Substitutions in a nanobody directed at the TRAM domain of uS2c

An arginine on a β-strand, with a lysine close by, stood out in a site made mostly of small or aliphatic residues. The site lay on the target, the TRAM domain of small ribosomal subunit protein uS2c from Chlamydomonas reinhardtii, and the binder was a nanobody (VHH). All structures and binding outcomes described here were computed, and none was measured.

Target sequence: ALTPGATLDVTITKLGPNSTGIADLGNNYNNVNKLIVKKSAITIGEKVTVLVTRVKNGYAFGVATV

Starting binder sequence: EVQLVESGGGVVQPGGSLRLSCAASGFTVSSADMYWYRQAAGIERELIASIYPDGETSYVDSVKGRFTISRDNSENTMYLQMNSLRAEDTGLYYCAAIKSYPNGGRMYWGQGTLVTVSS

In silico complex, binder last:
């Protein structure tokens, strides 16, 4: 199961509010299908390594890592 | 320099209580995503509780109703109040934090404090 502290390599497919991007996790994590990524500069299509901070209501949340 | 130092572990009888502390330095506890994990012998470390800057908390089912995560900004310290302790709560308890930087996030761990629940 996906929990805080995990790292994932994802591709940003959509922009969200407040300096966020959205990545699709598919069915790889049971009922958690989307990852909301906080990053200072986001380009659709970019690959990002994300440190997961919260998992809630079918979404995971995270911050880009170096 | 970020540091997390746990304290408050000890030996307690089933049904007893303990309060763990996680003293933080190098960042403000109210600004970070913060966590308690525990690890029993021979088992992977498991997340047990979370607290976030917006005040939201979460718990795994095995500790809901018995454990309370909190923080005191004036002491720059996170706490775990553990009530109705059971033998299966025995383990090494770690605090952790995720802090965001302009170039990315980073996770920090304490060294752990031992909790033993035995009759």
């Amino acid at each position: 199961a996906l929990t805080p502290g995990a790292t994932l390599d994802v591709t940003i497919t959509k922009l969200g509010p407040n300096s966020t991007g959205i990545a699709d996790l598919g069915n790889n994590y049971n009922n958690v299908n989307k990852l909301i990524v906080k990053k200072s500069a986001i380009t659709i299509g970019e690959k990002v390594t994300v440190l997961v901070t919260r998992v809630k209501n079918g979404y995971a949340f995270g911050v880009a890592t170096v | 320099e970020v540091q997390l130092v746990e304290s408050g572990g000890g030996v307690v009888q089933p049904g007893g209580s303990l309060r763990l502390s996680c003293a933080a330095s190098g960042f403000t506890v109210s600004s970070a995503d913060m966590y308690w994990y525990r690890q029993a012998a021979g088992i992977e470390r498991e997340l047990i509780a979370s607290i976030y800057p917006d005040g939201e908390t979460s718990y795994v089912d095995s500790v809901k109703g018995r454990f309370t995560i909190s923080r005191d900004n004036s002491e720059n310290t996170m706490y775990l109040q553990m009530n109705s302790l059971r033998a299966e709560d025995t383990g090494l308890y770690y605090c952790a934090a995720i802090k965001s930087y302009p170039n990315g996030g980073r996770m920090y761990w304490g060294q752990g404090t031992l909790v033993t629940v035995s009759s």

Numbering ran sequentially along each chain, not by an antibody scheme. In the starting model, CDR2 faced the basic residues: binder Y52, D54 and E56 met target R54, and E56 also reached target K56. Binder Y35 (CDR1), Y37 and L47 (framework) gathered around target P4. In CDR3, I98 lay against target L51 and T53, while N103, G105 and M107 met target V66, A64 and G5, respectively. Each variant was built from and compared with the reference, the best design up to that point.

1. With E56D in place, the binder roughly matched the reference in predicted binding. The CDR2 glutamate had formed salt bridges with target R54 and K56, and the shorter aspartate kept them while losing the packing against K56. Charge seemed to matter more than length here, and E56 was retained.

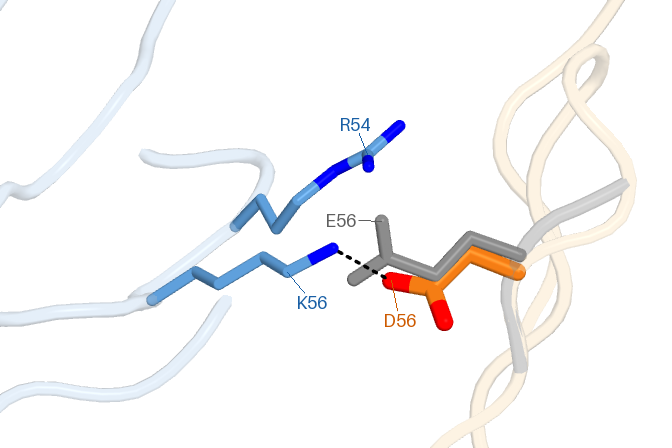
Binder E56D beside target R54 and K56, with the old side chain in gray, the new one in orange and target residues in blue. Each close-up shows one of several predicted models, with close polar atoms joined by dashes; the discussion ignores those that don't recur across predictions.

2. The D33L+Y52W variant was compared with the reference, and its predicted binding was judged far worse. D33 in CDR1 had only grazed target T53, whereas Y52 in CDR2 had hydrogen-bonded to the T53 backbone and rested against target R54. The variant could not be placed reliably, and neither the lost charge nor the larger ring could be singled out.

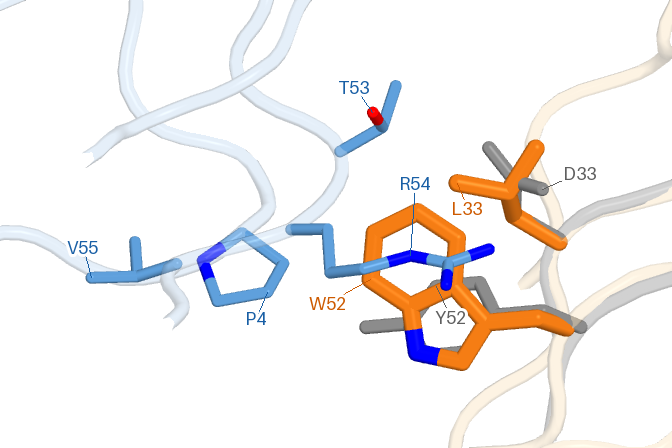
Binder D33L+Y52W, laid onto the earlier pose, with target P4, T53, R54 and V55.

3. N103H left the modelled hold on the target about as it was. The CDR3 asparagine had packed against target V66, while histidine made only glancing contact with target T65 and V66. That packing appeared to contribute little, and the reference stood.

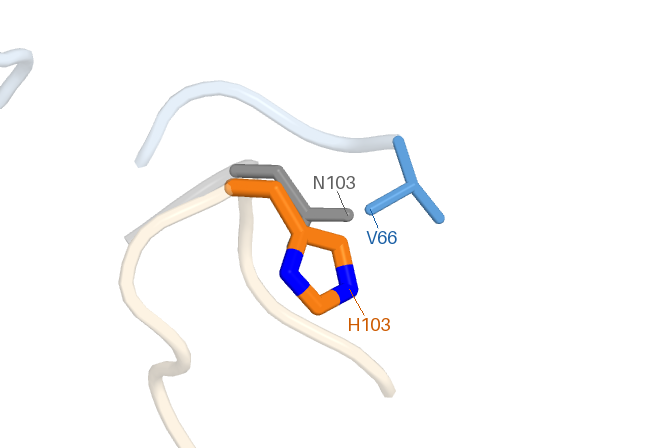
Binder N103H next to target V66.

4. What G105F produced was far weaker predicted binding. The CDR3 glycine had made a main-chain hydrogen bond with the backbone of target A64, and with phenylalanine no dependable binding mode emerged. Such a close approach of the backbones probably left no room for a ring.

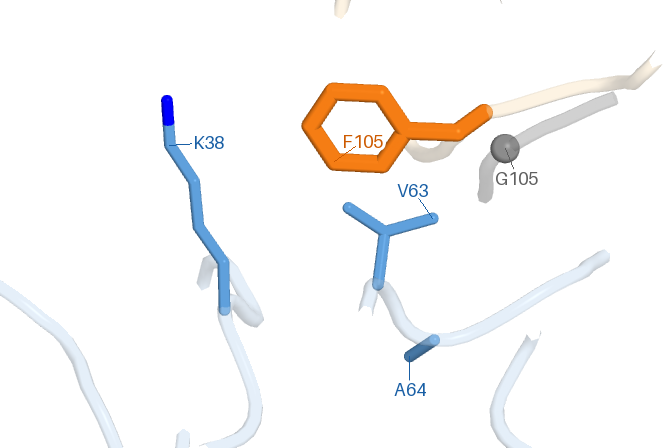
Binder G105F with target K38, V63 and A64.

5. The predicted affinity of G105Q+M107H came out behind that of the reference, and the binder took a different pose. In CDR3, residue 105 left target A64, hydrogen-bonded to the backbones of target N18, S19 and K39, and packed against K38 and K39. Binder M107 had covered target G5, but histidine found no stable partner. The new contacts evidently did not make up for the old arrangement.

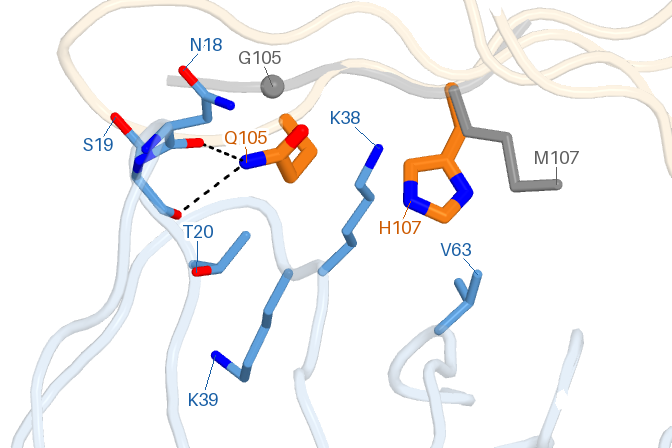
Binder G105Q+M107H, with the old binder laid onto the new pose, near target N18, S19, K38 and K39.

6. With G105A in place, the binder was predicted to underperform the reference. Alanine preserved the main-chain bond to target A64 and added packing against target V63, so the contacts alone did not explain the loss. Even a methyl group may have crowded the site, or the loop may have needed a conformation most accessible to glycine.

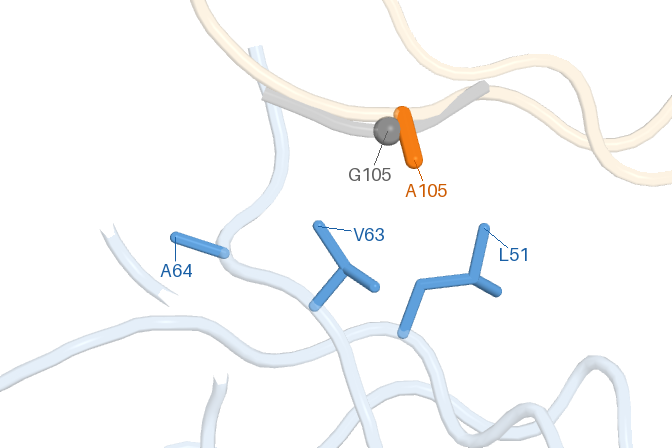
Binder G105A with target L51, V63 and A64.

7. Y52R+I98L was set against the reference, and its computed binding was much poorer. The tyrosine had engaged target T53 and R54, and the CDR3 isoleucine had packed against target L51 and T53. The variant had no trustworthy pose. An arginine facing target R54 could have been repelled, but the altered branching at binder position 98 was never tested separately.

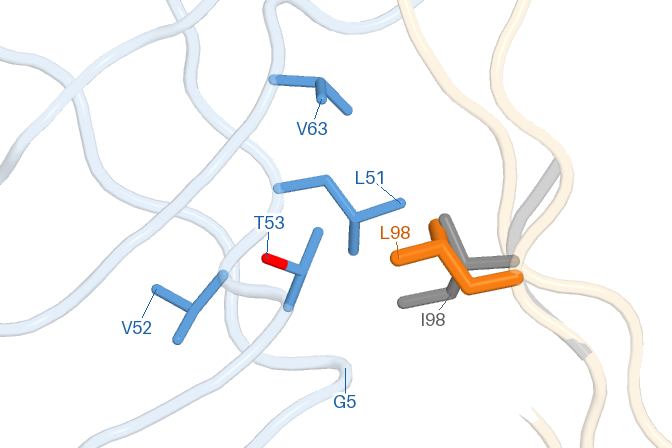
Binder I98L among target G5, L51, V52, T53 and V63.

8. Y52D left the predicted hold on the target far looser. Although aspartate might in principle have paired with target R54, the binder no longer settled into a credible position. The result suggested that a short carboxylate could not replace the broad ring that had lain against the arginine.

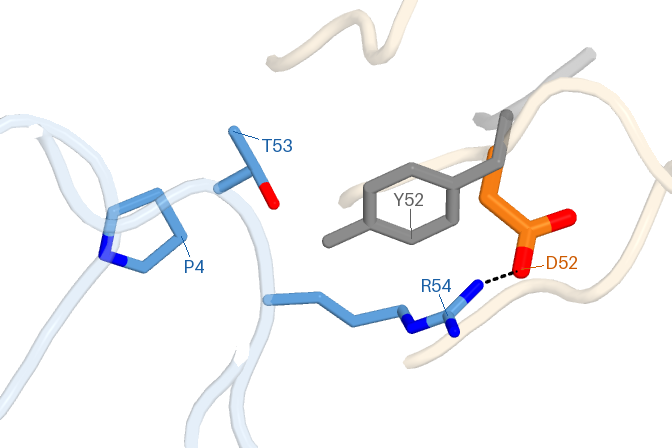
Binder Y52D with target P4, T53 and R54.

9. Y52Q+G105Y produced much weaker computed binding, with no reliable pose. The pair removed the ring beside target R54 and put a bulky residue where glycine had bonded to target A64. Both resembled earlier unfavorable substitutions, so either could have been responsible. The starting design remained the reference.

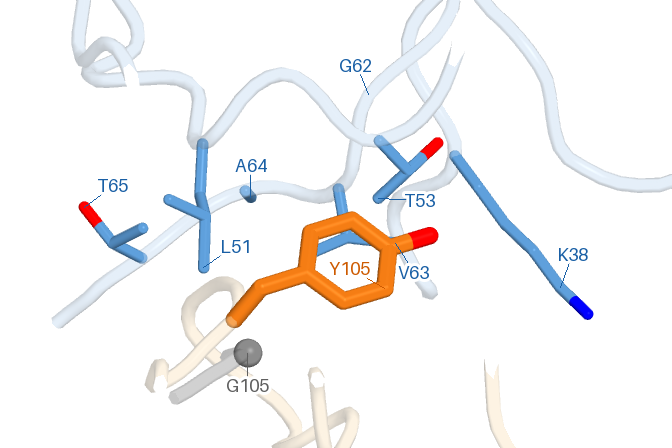
Binder G105Y, laid onto the earlier pose, near target L51, V63, A64 and T65.

10. The predicted affinity of S100Y came out far ahead of that of the reference. The CDR3 serine had scarcely reached target V63, whereas tyrosine packed against it, and the neighboring binder Y101 gained contact with target V66. The ring plausibly covered exposed nonpolar surface and helped seat the loop. This variant became the reference.

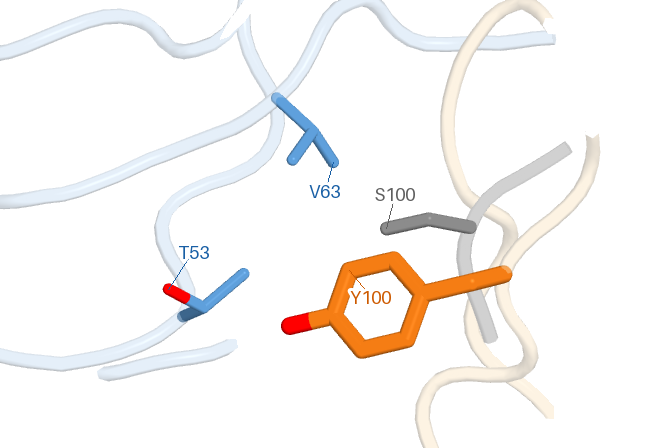
Binder S100Y beside target T53 and V63.

11. With Y100I in place, the binder fell short of the new reference in predicted binding. Isoleucine still lay against target V63, but the contact between binder Y101 and target V66 disappeared. Hydrophobicity alone thus seemed insufficient, perhaps because a shorter, β-branched side chain supported the loop differently. Y100 was kept.

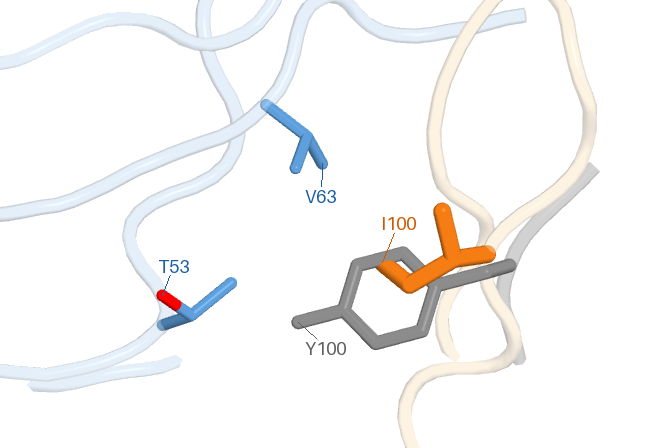
Binder Y100I beside target T53 and V63.

12. The G105S variant was assessed against the reference, and its modelled binding was far worse. The glycine by now made main-chain hydrogen bonds with target V66 as well as A64, and serine left the placement of the binder uncertain. A small polar side chain apparently disturbed this backbone pairing too.

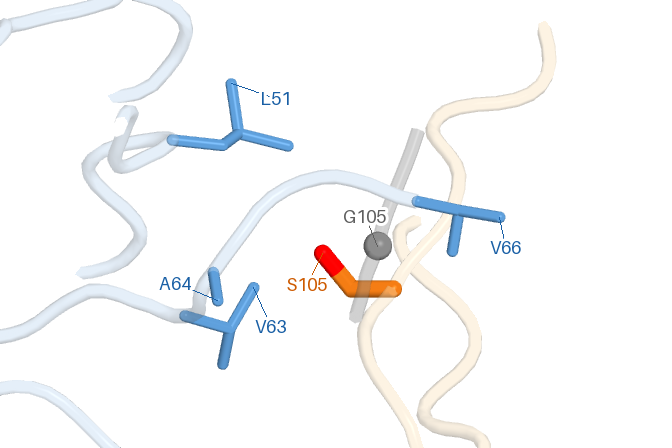
Binder G105S with target L51, V63, A64 and V66.

13. E56D, now alongside Y100, left the predicted hold essentially unchanged. Aspartate again reproduced the salt bridges of glutamate with target R54 and K56, whose long, flexible side chains could presumably adjust to either acid. The substitution was not carried forward.

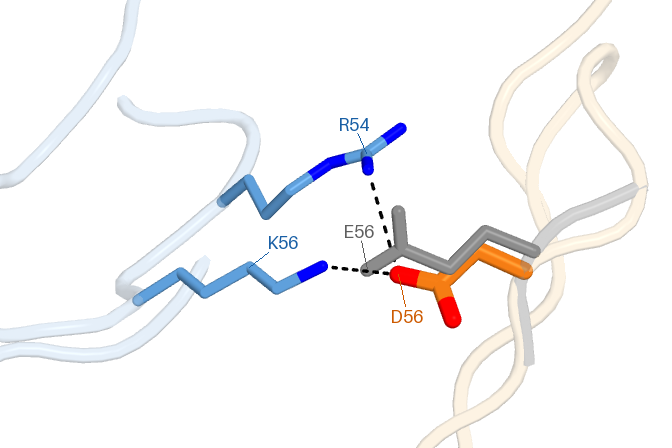
Binder E56D facing target R54 and K56.

14. What Y52H produced was about the same predicted binding. Histidine stayed against target R54 but lost the hydrogen bond to the target T53 backbone, while binder Y100 gained packing against T53. A smaller aromatic ring seemed adequate, possibly helped by that new contact. The reference kept Y52.

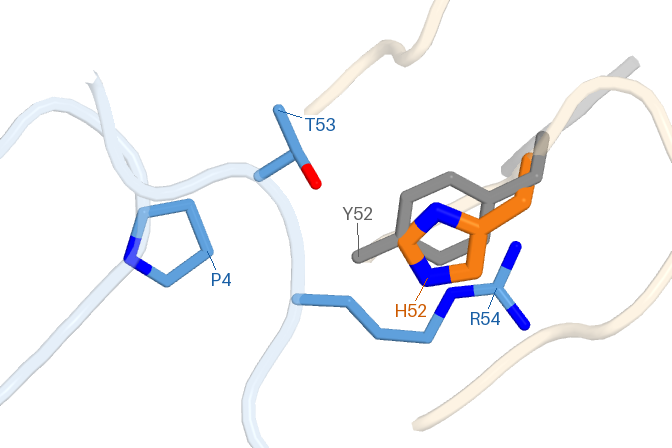
Binder Y52H with target P4, T53 and R54.

15. The computed affinity of Y52F+E56D came out behind that of the reference. Phenylalanine packed against target R54 but had no hydroxyl to offer the T53 backbone, and aspartate maintained the salt bridges to target R54 and K56. Because E56D alone had been neutral, the missing hydroxyl was the likelier cause, although an effect of the combination was not excluded.

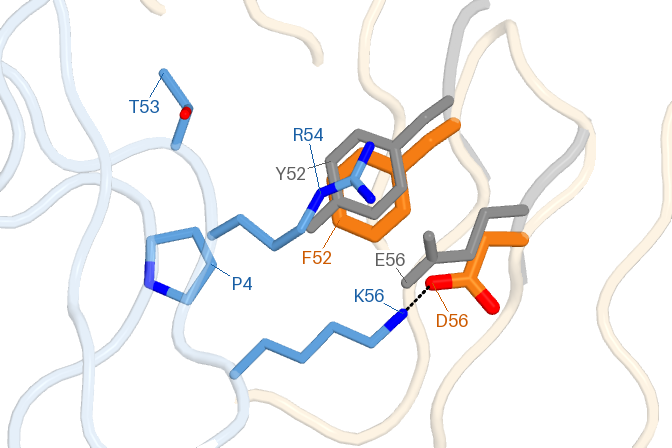
Binder Y52F+E56D with target P4, T53, R54 and K56.

16. With G105A added to the Y100 background, the binder was predicted to underperform the reference by a wide margin. The main-chain bonds to target A64 and V66 persisted, and alanine again touched target V63. As before, no lost contact accounted for the result, leaving crowding or backbone strain as possible causes.

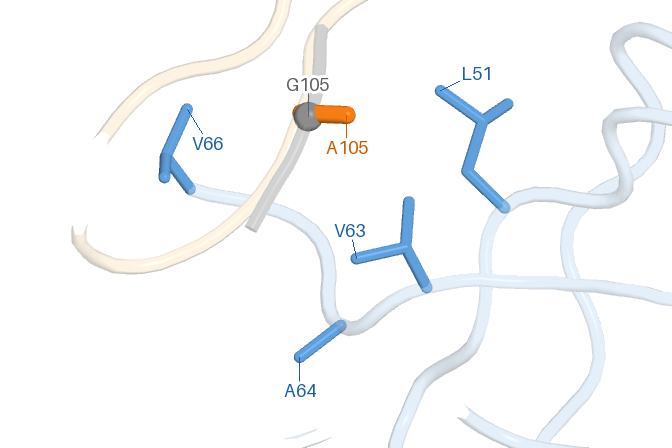
Binder G105A near target L51, V63, A64 and V66.

17. G105T was compared with the reference, and its predicted binding was judged much worse. Where glycine had paired with the backbone of target A64 and V66, threonine yielded no convincing complex. Its β-branched side chain was probably too much for a position that had not tolerated alanine.

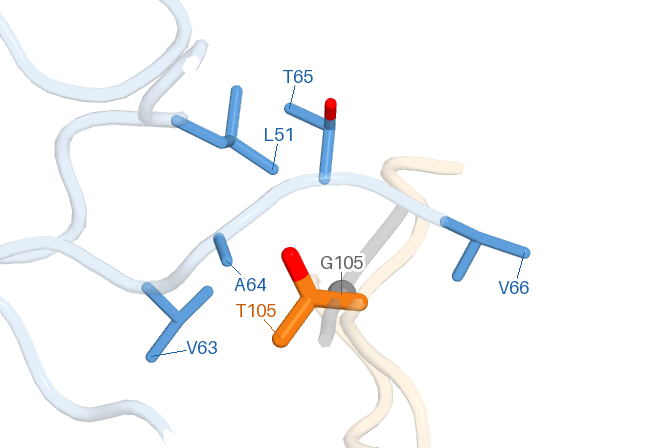
Binder G105T with target L51, V63, A64, T65 and V66.

18. Y52F+S58D left the predicted hold on the target tighter. In CDR2, S58 had lacked a lasting contact, but aspartate formed a salt bridge with target R54, while binder D54 lost its own bridge to that arginine. Binder F52 kept the packing against R54 without the bond to target T53. Since Y52F had fared worse when paired with E56D, a better-placed acid at position 58 was the probable source of the gain, though S58D was never tested alone. Both substitutions entered the reference.

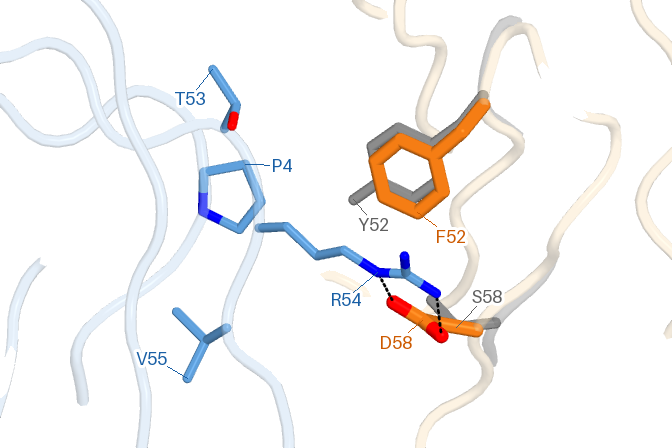
Binder Y52F+S58D with target P4, T53, R54 and V55.

19. Y35W+G105E produced far weaker predicted binding, and no pose could be assigned with confidence. Y35 in CDR1 had rested on target P4 and hydrogen-bonded to the T53 backbone, and binder G105 had paired with target A64 and V66. Losing the glycine could have sufficed, so the effect of tryptophan remained unknown. Neither substitution was kept.

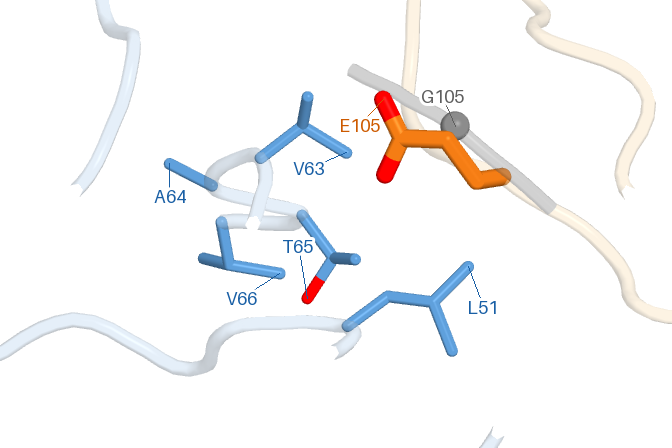
Binder G105E with target L51, V63, A64, T65 and V66.

The best design overall was variant 18, which differed from the start by Y52F+S58D+S100Y. Its predicted binding was far better than that of the starting nanobody, and its interface was modelled with confidence.

Final binder sequence: EVQLVESGGGVVQPGGSLRLSCAASGFTVSSADMYWYRQAAGIERELIASIFPDGETDYVDSVKGRFTISRDNSENTMYLQMNSLRAEDTGLYYCAAIKYYPNGGRMYWGQGTLVTVSS

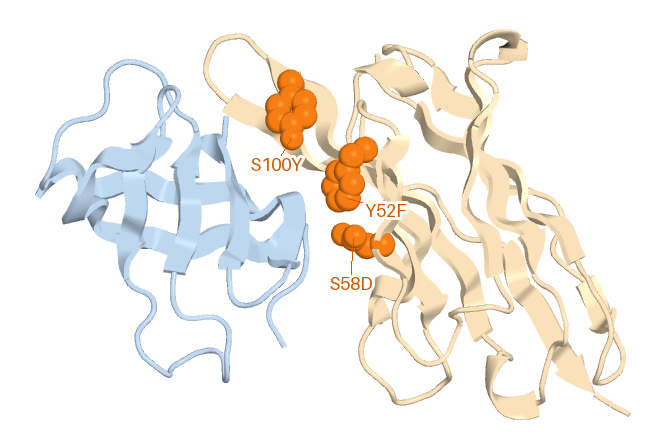
The whole final complex, with the target in pale blue, the binder in pale orange and the side chains that differ from the start as orange spheres.

The predictions favored, above all, a CDR3 fitted closely to the C-terminal stretch of the target. Glycine at binder position 105 paired with the backbone of target A64 and V66, and tyrosine at position 100 served better against target V63 than serine or isoleucine. Around them, binder Y101, N103 and R106 contacted target V66, I98 covered target L51 and T53, and M107 covered target G5. Binder Y35, Y37 and L47 held the loop around target P4, although their individual contributions were not isolated.

At target R54, the predictions favored a modestly sized aromatic ring at binder position 52 with acids nearby. Tyrosine and histidine performed alike, phenylalanine came out ahead only together with aspartate at position 58, and either acid served at position 56 when changed alone. They disfavored aspartate at position 52, as well as the combinations that placed tryptophan, arginine or glutamine there. Most consistently, they disfavored replacing binder G105: every variant that did so was predicted to bind less well, even when the backbone hydrogen bonds survived.